Mutating a nanobody against a GntR family transcriptional regulator

Our target is a GntR family transcriptional regulator from Streptomycetaceae: MPERSPRGTYLRLADALRAQISGDPTASLPSEAGLMELHGVSRTTVKRALDMIAAEGLIRSKPGIGWIVVGQEQKPPIFDQLAAMVAELNVGDPFPSEKHLTEQTGAARGTVRRALAQLEGAGILEVRHGKGRRVRALPAAQV

Our starting binder is this nanobody, numbered sequentially along its chain: DVQLQASGGGSVQAGGSLRLSCVASQNVFNGIAAGWYRQVPGSQRERVALILAENLGYAGSVEGRFTISRDNAKNSIYLQMNNLKPEDSAVYYCRARAYGVYWGQGTQVTVSS

Predicted starting complex, target first:
Amino acid sequence: MPERSPRGTYLRLADALRAQISGDPTASLPSEAGLMELHGVSRTTVKRALDMIAAEGLIRSKPGIGWIVVGQEQKPPIFDQLAAMVAELNVGDPFPSEKHLTEQTGAARGTVRRALAQLEGAGILEVRHGKGRRVRALPAAQV
Amino acid sequence: DVQLQASGGGSVQAGGSLRLSCVASQNVFNGIAAGWYRQVPGSQRERVALILAENLGYAGSVEGRFTISRDNAKNSIYLQMNNLKPEDSAVYYCRARAYGVYWGQGTQVTVSS
Repeated sequence: MPERSPRGTYLRLADALRAQISGDPTASLPSEAGLMELHGVSRTTVKRALDMIAAEGLIRSKPGIGWIVVGQEQKPPIFDQLAAMVAELNVGDPFPSEKHLTEQTGAARGTVRRALAQLEGAGILEVRHGKGRRVRALPAAQV
Repeated sequence: DVQLQASGGGSVQAGGSLRLSCVASQNVFNGIAAGWYRQVPGSQRERVALILAENLGYAGSVEGRFTISRDNAKNSIYLQMNNLKPEDSAVYYCRARAYGVYWGQGTQVTVSS
């Protein structure tokens, strides 16, 4: 196969991502789809750039989260974030809406919905008809 | 690494108002919870106000008089305290829970009758 082009679009994207990571190492990287739209490039180009900077040890893939910067504190899984929110509340307190949780966590609506369903199934949250969710019980003291 | 700086305390007569501010060195007020707590000497620190996503919570003793707000662009939270009473006298602390828990150094509020 011919060598990769030295002027390849993925090399420019990789440089842009390195600069972004260096400028704000605490921020999460956009999704692959977000990078495609932001930079006007193909999915193949995005994957190559991400694979390159991952091979350099700057980022890694984390299921359910996406790409994360190596060496900084990571956001917990969405379930753990929601459980931490419950721990700040009292039994009977209203719990935030699906919409606001999506906005606050940056997670996909489906991911938030599944985490809410887990908390409901565990008896920690309850759904009130037409009134959203409330804290039914505090989670057990567990890691 | 993360520092919270509380300000806006002072002395005021009963019935007066004060606005507390808390500025964070990083964006920590959009994590899990943000709030204001207060403590008088010899007592436990009590939660006064809480922001958790779109939900606001208040201690019963301050409900209707105090308002918590957040300005994400300034990494800040605020506590507007109206109709102050002598029992509101305390050191007020801001707190953020993100992936860790962070406290401000406190600001003194003194309400004289």

Every structure and binding effect we discuss is inferred by computation rather than measured.

We begin with p.Ala33Asn, in the binder's CDR1. With this mutation applied, binding is presumably much reduced relative to the parent, meaning the best design so far. Ala33 rests against Glu88 on a target helix, whereas the mutant has no reliable pose. Perhaps there is too little room here for a larger, polar amide. We keep alanine.

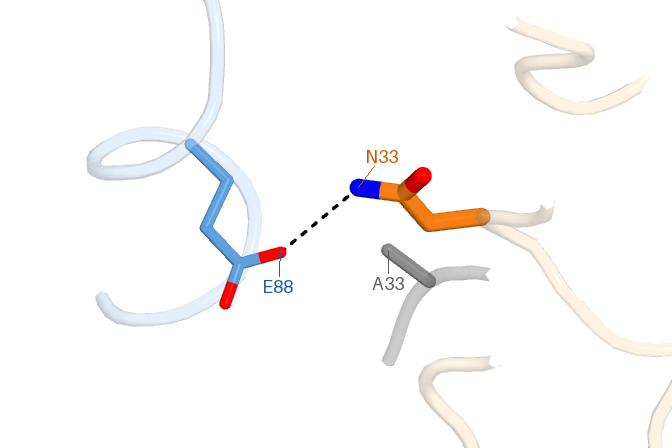
Here is p.Ala33Asn beside target Glu88, with the old side chain gray, the new one orange and target residues blue. Here and below, any dashes link polar atoms that lie close in one sampled model; the description keeps to bonds found in a majority of the models.

Now take p.Arg95Tyr and p.Arg97Ser together, in CDR3. With these in place, the binder is predicted to underperform the parent by a wide margin. Both arginines form salt bridges with target Glu88, and Arg97 also lies against it. Without them, the model cannot place the binder confidently. Leaving that carboxylate without its positive partners is a likely cause, though we cannot divide the blame between the mutations. Both arginines stay.

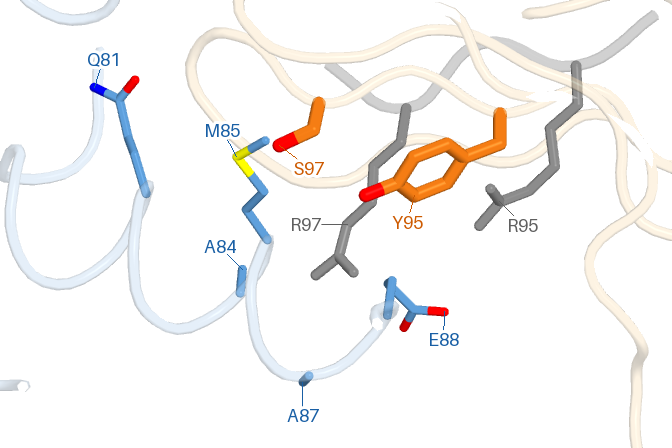
We see p.Arg95Tyr and p.Arg97Ser with target Gln81, Ala84, Met85, Ala87 and Glu88.

Back in CDR1, p.Ile32Tyr leaves the binder's predicted hold on the target looser. Ile32 sits against the helical surface formed by target Gln81, Ala84 and Met85, and with tyrosine the pose becomes uncertain. A broad aromatic ring may fit poorly where a compact aliphatic side chain sits comfortably. The parent is unchanged.

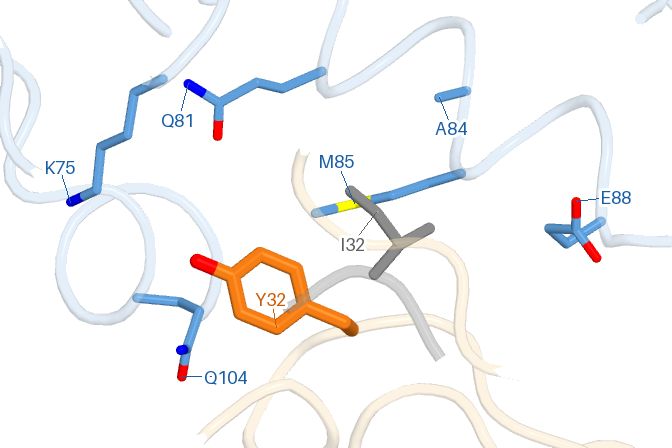
This is p.Ile32Tyr among target Lys75, Gln81, Ala84, Met85, Glu88 and Gln104.

Adding p.Leu52Ile, in CDR2, should make binding tighter. Leu52 touches target Met85, Glu88, Leu89 and Pro96. Isoleucine keeps these contacts except for Glu88, and the binder's neighboring Ala53 now reaches target Gln104. Both side chains suit this largely hydrophobic patch, so the gain may reflect a small shift in how the loop sits. This mutant becomes the parent.

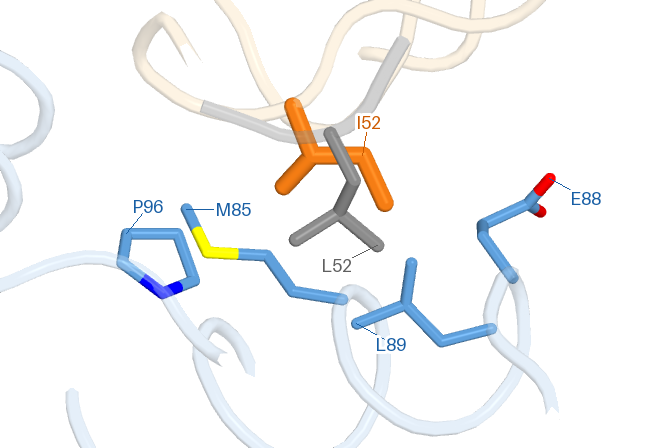
Here p.Leu52Ile appears with target Met85, Glu88, Leu89 and Pro96.

Benchmarked against that parent, the mutant with p.Ile32Val and p.Ala33Gly ranks far lower for predicted binding. Ile32 and Ala33 cover the target helix from Gln81 to Glu88, and with both shortened, no dependable pose emerges. Lost nonpolar surface could be responsible, as could the flexibility glycine brings, but the pair does not let us separate them. We retain neither.

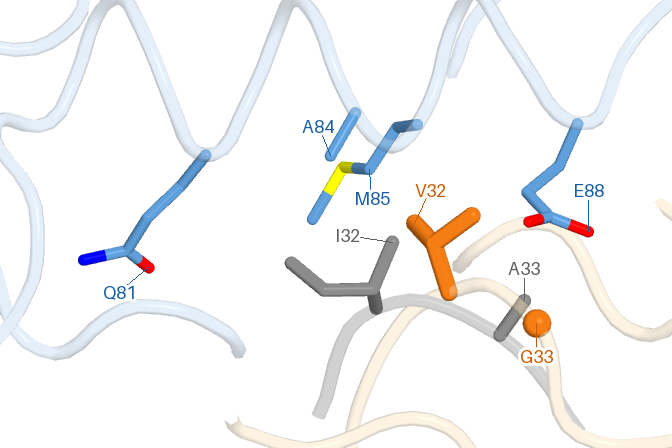
With the mutant laid onto the parent's pose, p.Ile32Val and p.Ala33Gly appear beside target Gln81, Ala84, Met85 and Glu88.

For p.Tyr99Asn, in CDR3, the modelled interface is likely about as good as the parent's. Tyr99 leans on the target's loop residues Thr26, Lys75 and Pro76, while asparagine makes no lasting contact. The ring apparently contributes little in this parent, a reminder that a visible contact need not be an important one. With nothing gained, tyrosine stays.

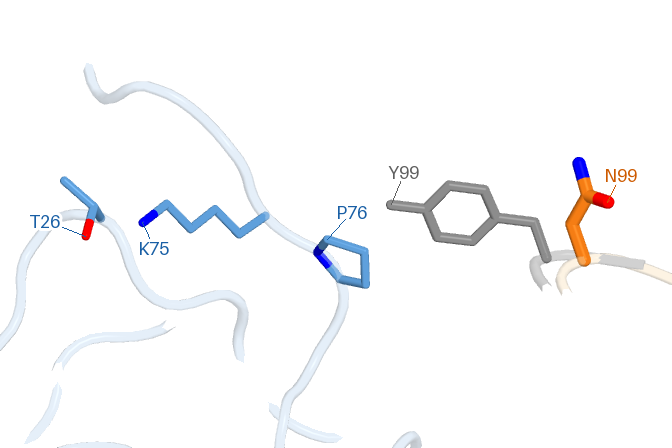
This view shows p.Tyr99Asn with target Thr26, Lys75 and Pro76.

With p.Glu54Gln and p.Asn55Leu applied in CDR2, binding is presumably enhanced. Gln54 lies against target His100, as the glutamate does, but carries no charge. Asn55 touches only target Pro96, whereas Leu55 spreads across Pro94, Phe95 and Pro96. Those nonpolar rings make a natural partner for leucine, although removing the charge at 54 could also help. We carry both mutations forward.

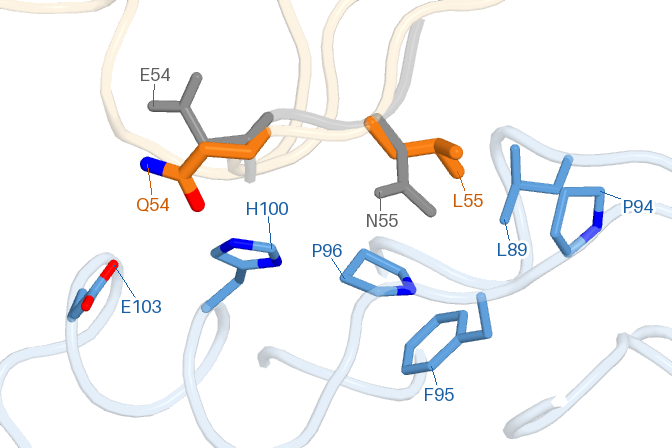
We see p.Glu54Gln and p.Asn55Leu with target Leu89, Pro94, Phe95, Pro96, His100 and Glu103.

With p.Ile32Leu in place, the binder is expected to underperform this new parent. Leucine still meets target Gln81 and Met85 but loses isoleucine's contact with Ala84. The two side chains are the same size, so the position of the branch may affect how well they follow the helix. Isoleucine stays.

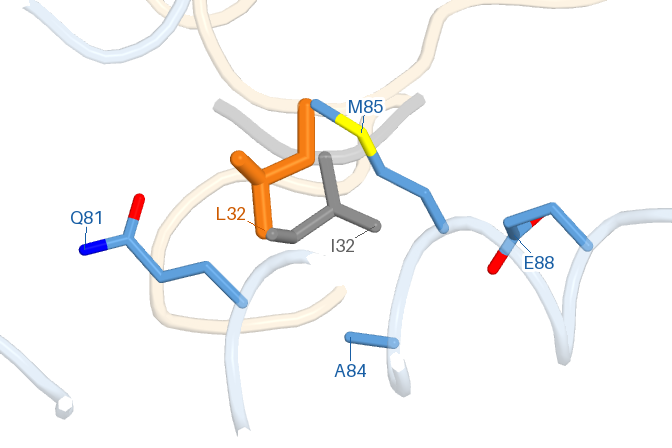
Here is p.Ile32Leu beside target Gln81, Ala84, Met85 and Glu88.

The reversion p.Ile52Leu leaves the modelled hold on the target about as it was. In the current parent, Ile52 touches target Met85, Glu88 and Leu89. Leucine adds Pro96, while the binder's Leu55 slips off Pro94, so the changes may offset each other. Isoleucine's earlier advantage seems to depend on its neighbors in CDR2. We keep the parent.

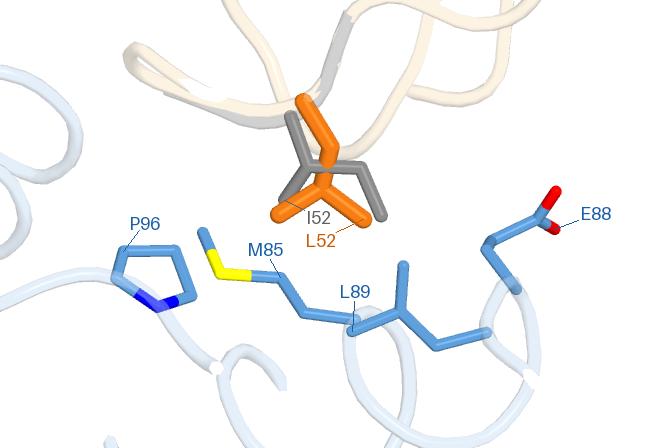
This is p.Ile52Leu with target Met85, Glu88, Leu89 and Pro96.

Adding p.Ile32Leu and p.Ile52Val together should make binding weaker. Leu32 again misses target Ala84, and the shorter Val52 keeps Met85 and Leu89 but gives up Glu88. A new hydrogen bond from the binder's Asn30 to target Gln104 apparently does not compensate. Since Leu32 alone already lowers predicted binding, we cannot say that valine adds any harm. We take neither forward.

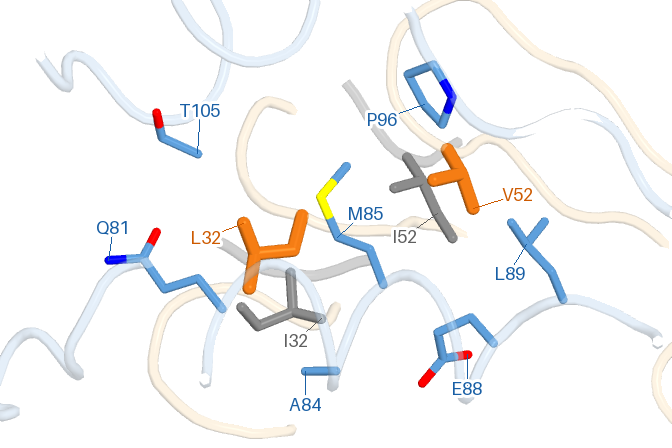
Here p.Ile32Leu and p.Ile52Val appear with target Gln81, Ala84, Met85, Glu88, Leu89, Pro96 and Thr105.

Benchmarked against the parent, the CDR1 mutant p.Gly31Arg ranks higher for predicted binding. Gly31 only grazes target Met85 and Gln104. Arg31 forms a backbone hydrogen bond to Gln104, while the binder's Asn30 loses its own. Over in CDR3, the backbones of Tyr99 and Gly100 and the side chain of Tyr102 gain hydrogen bonds to target Glu73. The benefit may therefore be indirect, with arginine helping the loops settle against the target. This is our new parent.

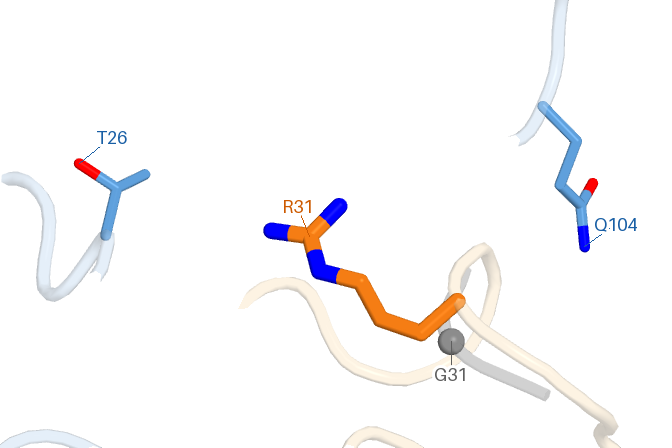
This view shows p.Gly31Arg with target Thr26 and Gln104.

For p.Leu50Glu in CDR2 combined with p.Tyr102Leu in CDR3, the modelled interface is likely far worse than the parent's. Leu50 just brushes target Glu88 and Leu89, and glutamate there puts a negative charge close to Glu88. Leu102 loses tyrosine's hydrogen bond and packing with target Glu73. The binder's Arg97 also leaves Ala84, and Tyr99 loses its bond to Glu73, although Asn30 and Ala53 regain contact with Gln104. Charge repulsion is a plausible cause, but neither mutation is tested alone. We discard both.

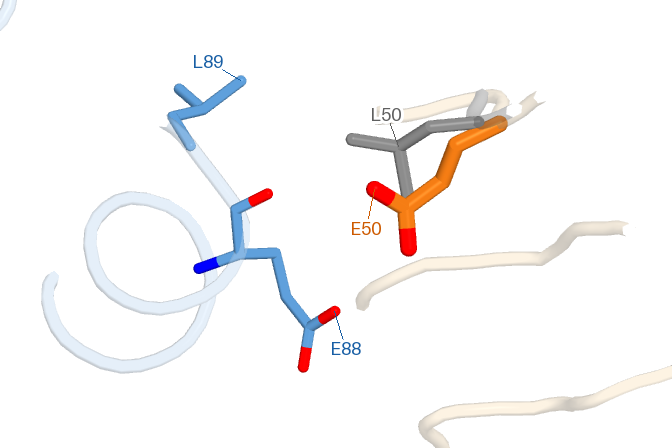
We see p.Leu50Glu beside target Glu88 and Leu89.

With p.Asn30Ser applied in CDR1, binding is presumably maintained. Asn30 hardly reaches target Gln104 in this parent, while Ser30 makes a backbone hydrogen bond to it, and the binder's Arg31 gains a salt bridge with target Glu73. The contacts do not explain why these additions bring no clear benefit. Asparagine stays.

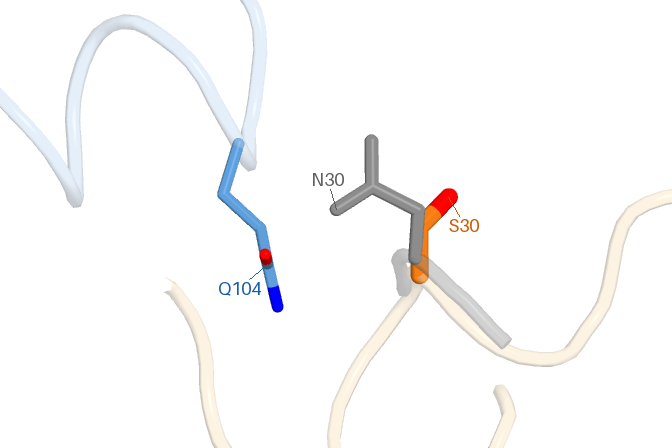
Here is p.Asn30Ser beside target Gln104.

With p.Ile32Leu in CDR1 and p.Gly57Leu in CDR2, the binder is predicted to outperform the parent. Leu32 once more touches target Gln81 and Met85 without Ala84. Gly57 has no consistent contact, but Leu57 lies against target Asp93 and Pro94. The binder's framework Arg47 gains a salt bridge with Asp93, and Asn30 recovers its backbone bond to Gln104. Meanwhile, Ile52 leaves target Glu88 and Gln54 loses a hydrogen bond to His100. Given how Leu32 fares earlier, the added coverage from Leu57 is the likelier source of the gain. Still, Leu57 is never tested alone, and Leu32 now has Arg31 beside it. Both mutations pass into the parent.

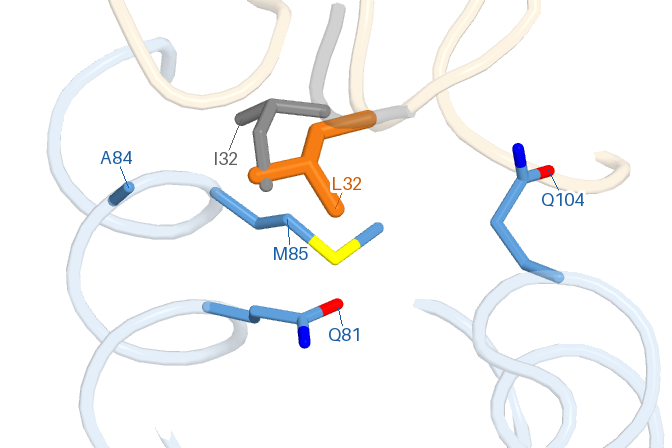
This is p.Ile32Leu with target Gln81, Ala84, Met85 and Gln104.

In CDR3, p.Tyr102Lys leaves the predicted hold on the target roughly as it was. Tyr102 lies against target Glu73 and hydrogen-bonds to it. Lysine, despite its complementary charge, makes no persistent contact, but the binder's Arg31 picks up a salt bridge with Glu73 and may make up the loss. This tolerance also points toward Glu50 as the main problem in the earlier pair, though lysine is not leucine. We keep tyrosine.

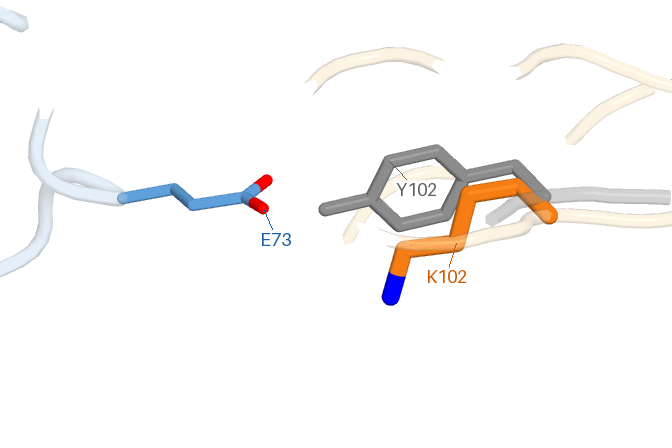
Here p.Tyr102Lys appears beside target Glu73.

Our best design thus carries p.Gly31Arg, p.Ile32Leu, p.Leu52Ile, p.Glu54Gln, p.Asn55Leu and p.Gly57Leu. It is predicted to bind far better than the starting nanobody, with a confidently modelled interface.

Here is its sequence: DVQLQASGGGSVQAGGSLRLSCVASQNVFNRLAAGWYRQVPGSQRERVALIIAQLLLYAGSVEGRFTISRDNAKNSIYLQMNNLKPEDSAVYYCRARAYGVYWGQGTQVTVSS

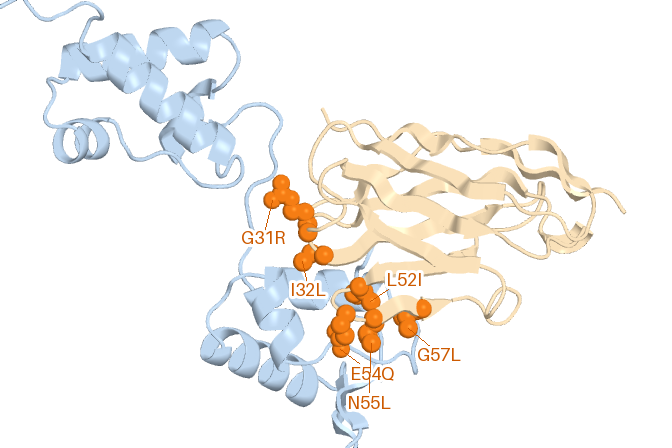
The whole final complex shows the target in pale blue, the binder in pale orange and side chains that differ from the start as orange spheres.

So what does this target want from a binder? The predictions favor positive charge around target Glu88, with the binder's Arg95 and Arg97 forming salt bridges and Arg47 bonding to its backbone while also pairing with Asp93. Along the same helix, they favor a small alanine at binder position 33 and medium-sized aliphatic side chains at 32 and 52, which both meet target Met85. Isoleucine does better than leucine at 32 in the direct comparison, even though the best design carries leucine.

On the target loop from Asp93 to Pro96, the predictions favor nonpolar coverage by leucines at binder positions 55 and 57, with neutral Gln54 beside target His100, though each arrives as part of a pair. They also favor arginine at 31, which comes with CDR3 hydrogen bonds to target Glu73. Binder positions 30, 99 and 102 appear more forgiving, tolerating serine, asparagine and lysine respectively.

Finally, the predictions advise against tyrosine at binder position 32, asparagine at 33, shrinking those two residues together, removing the pair of CDR3 arginines and, most likely, placing a negative charge next to target Glu88.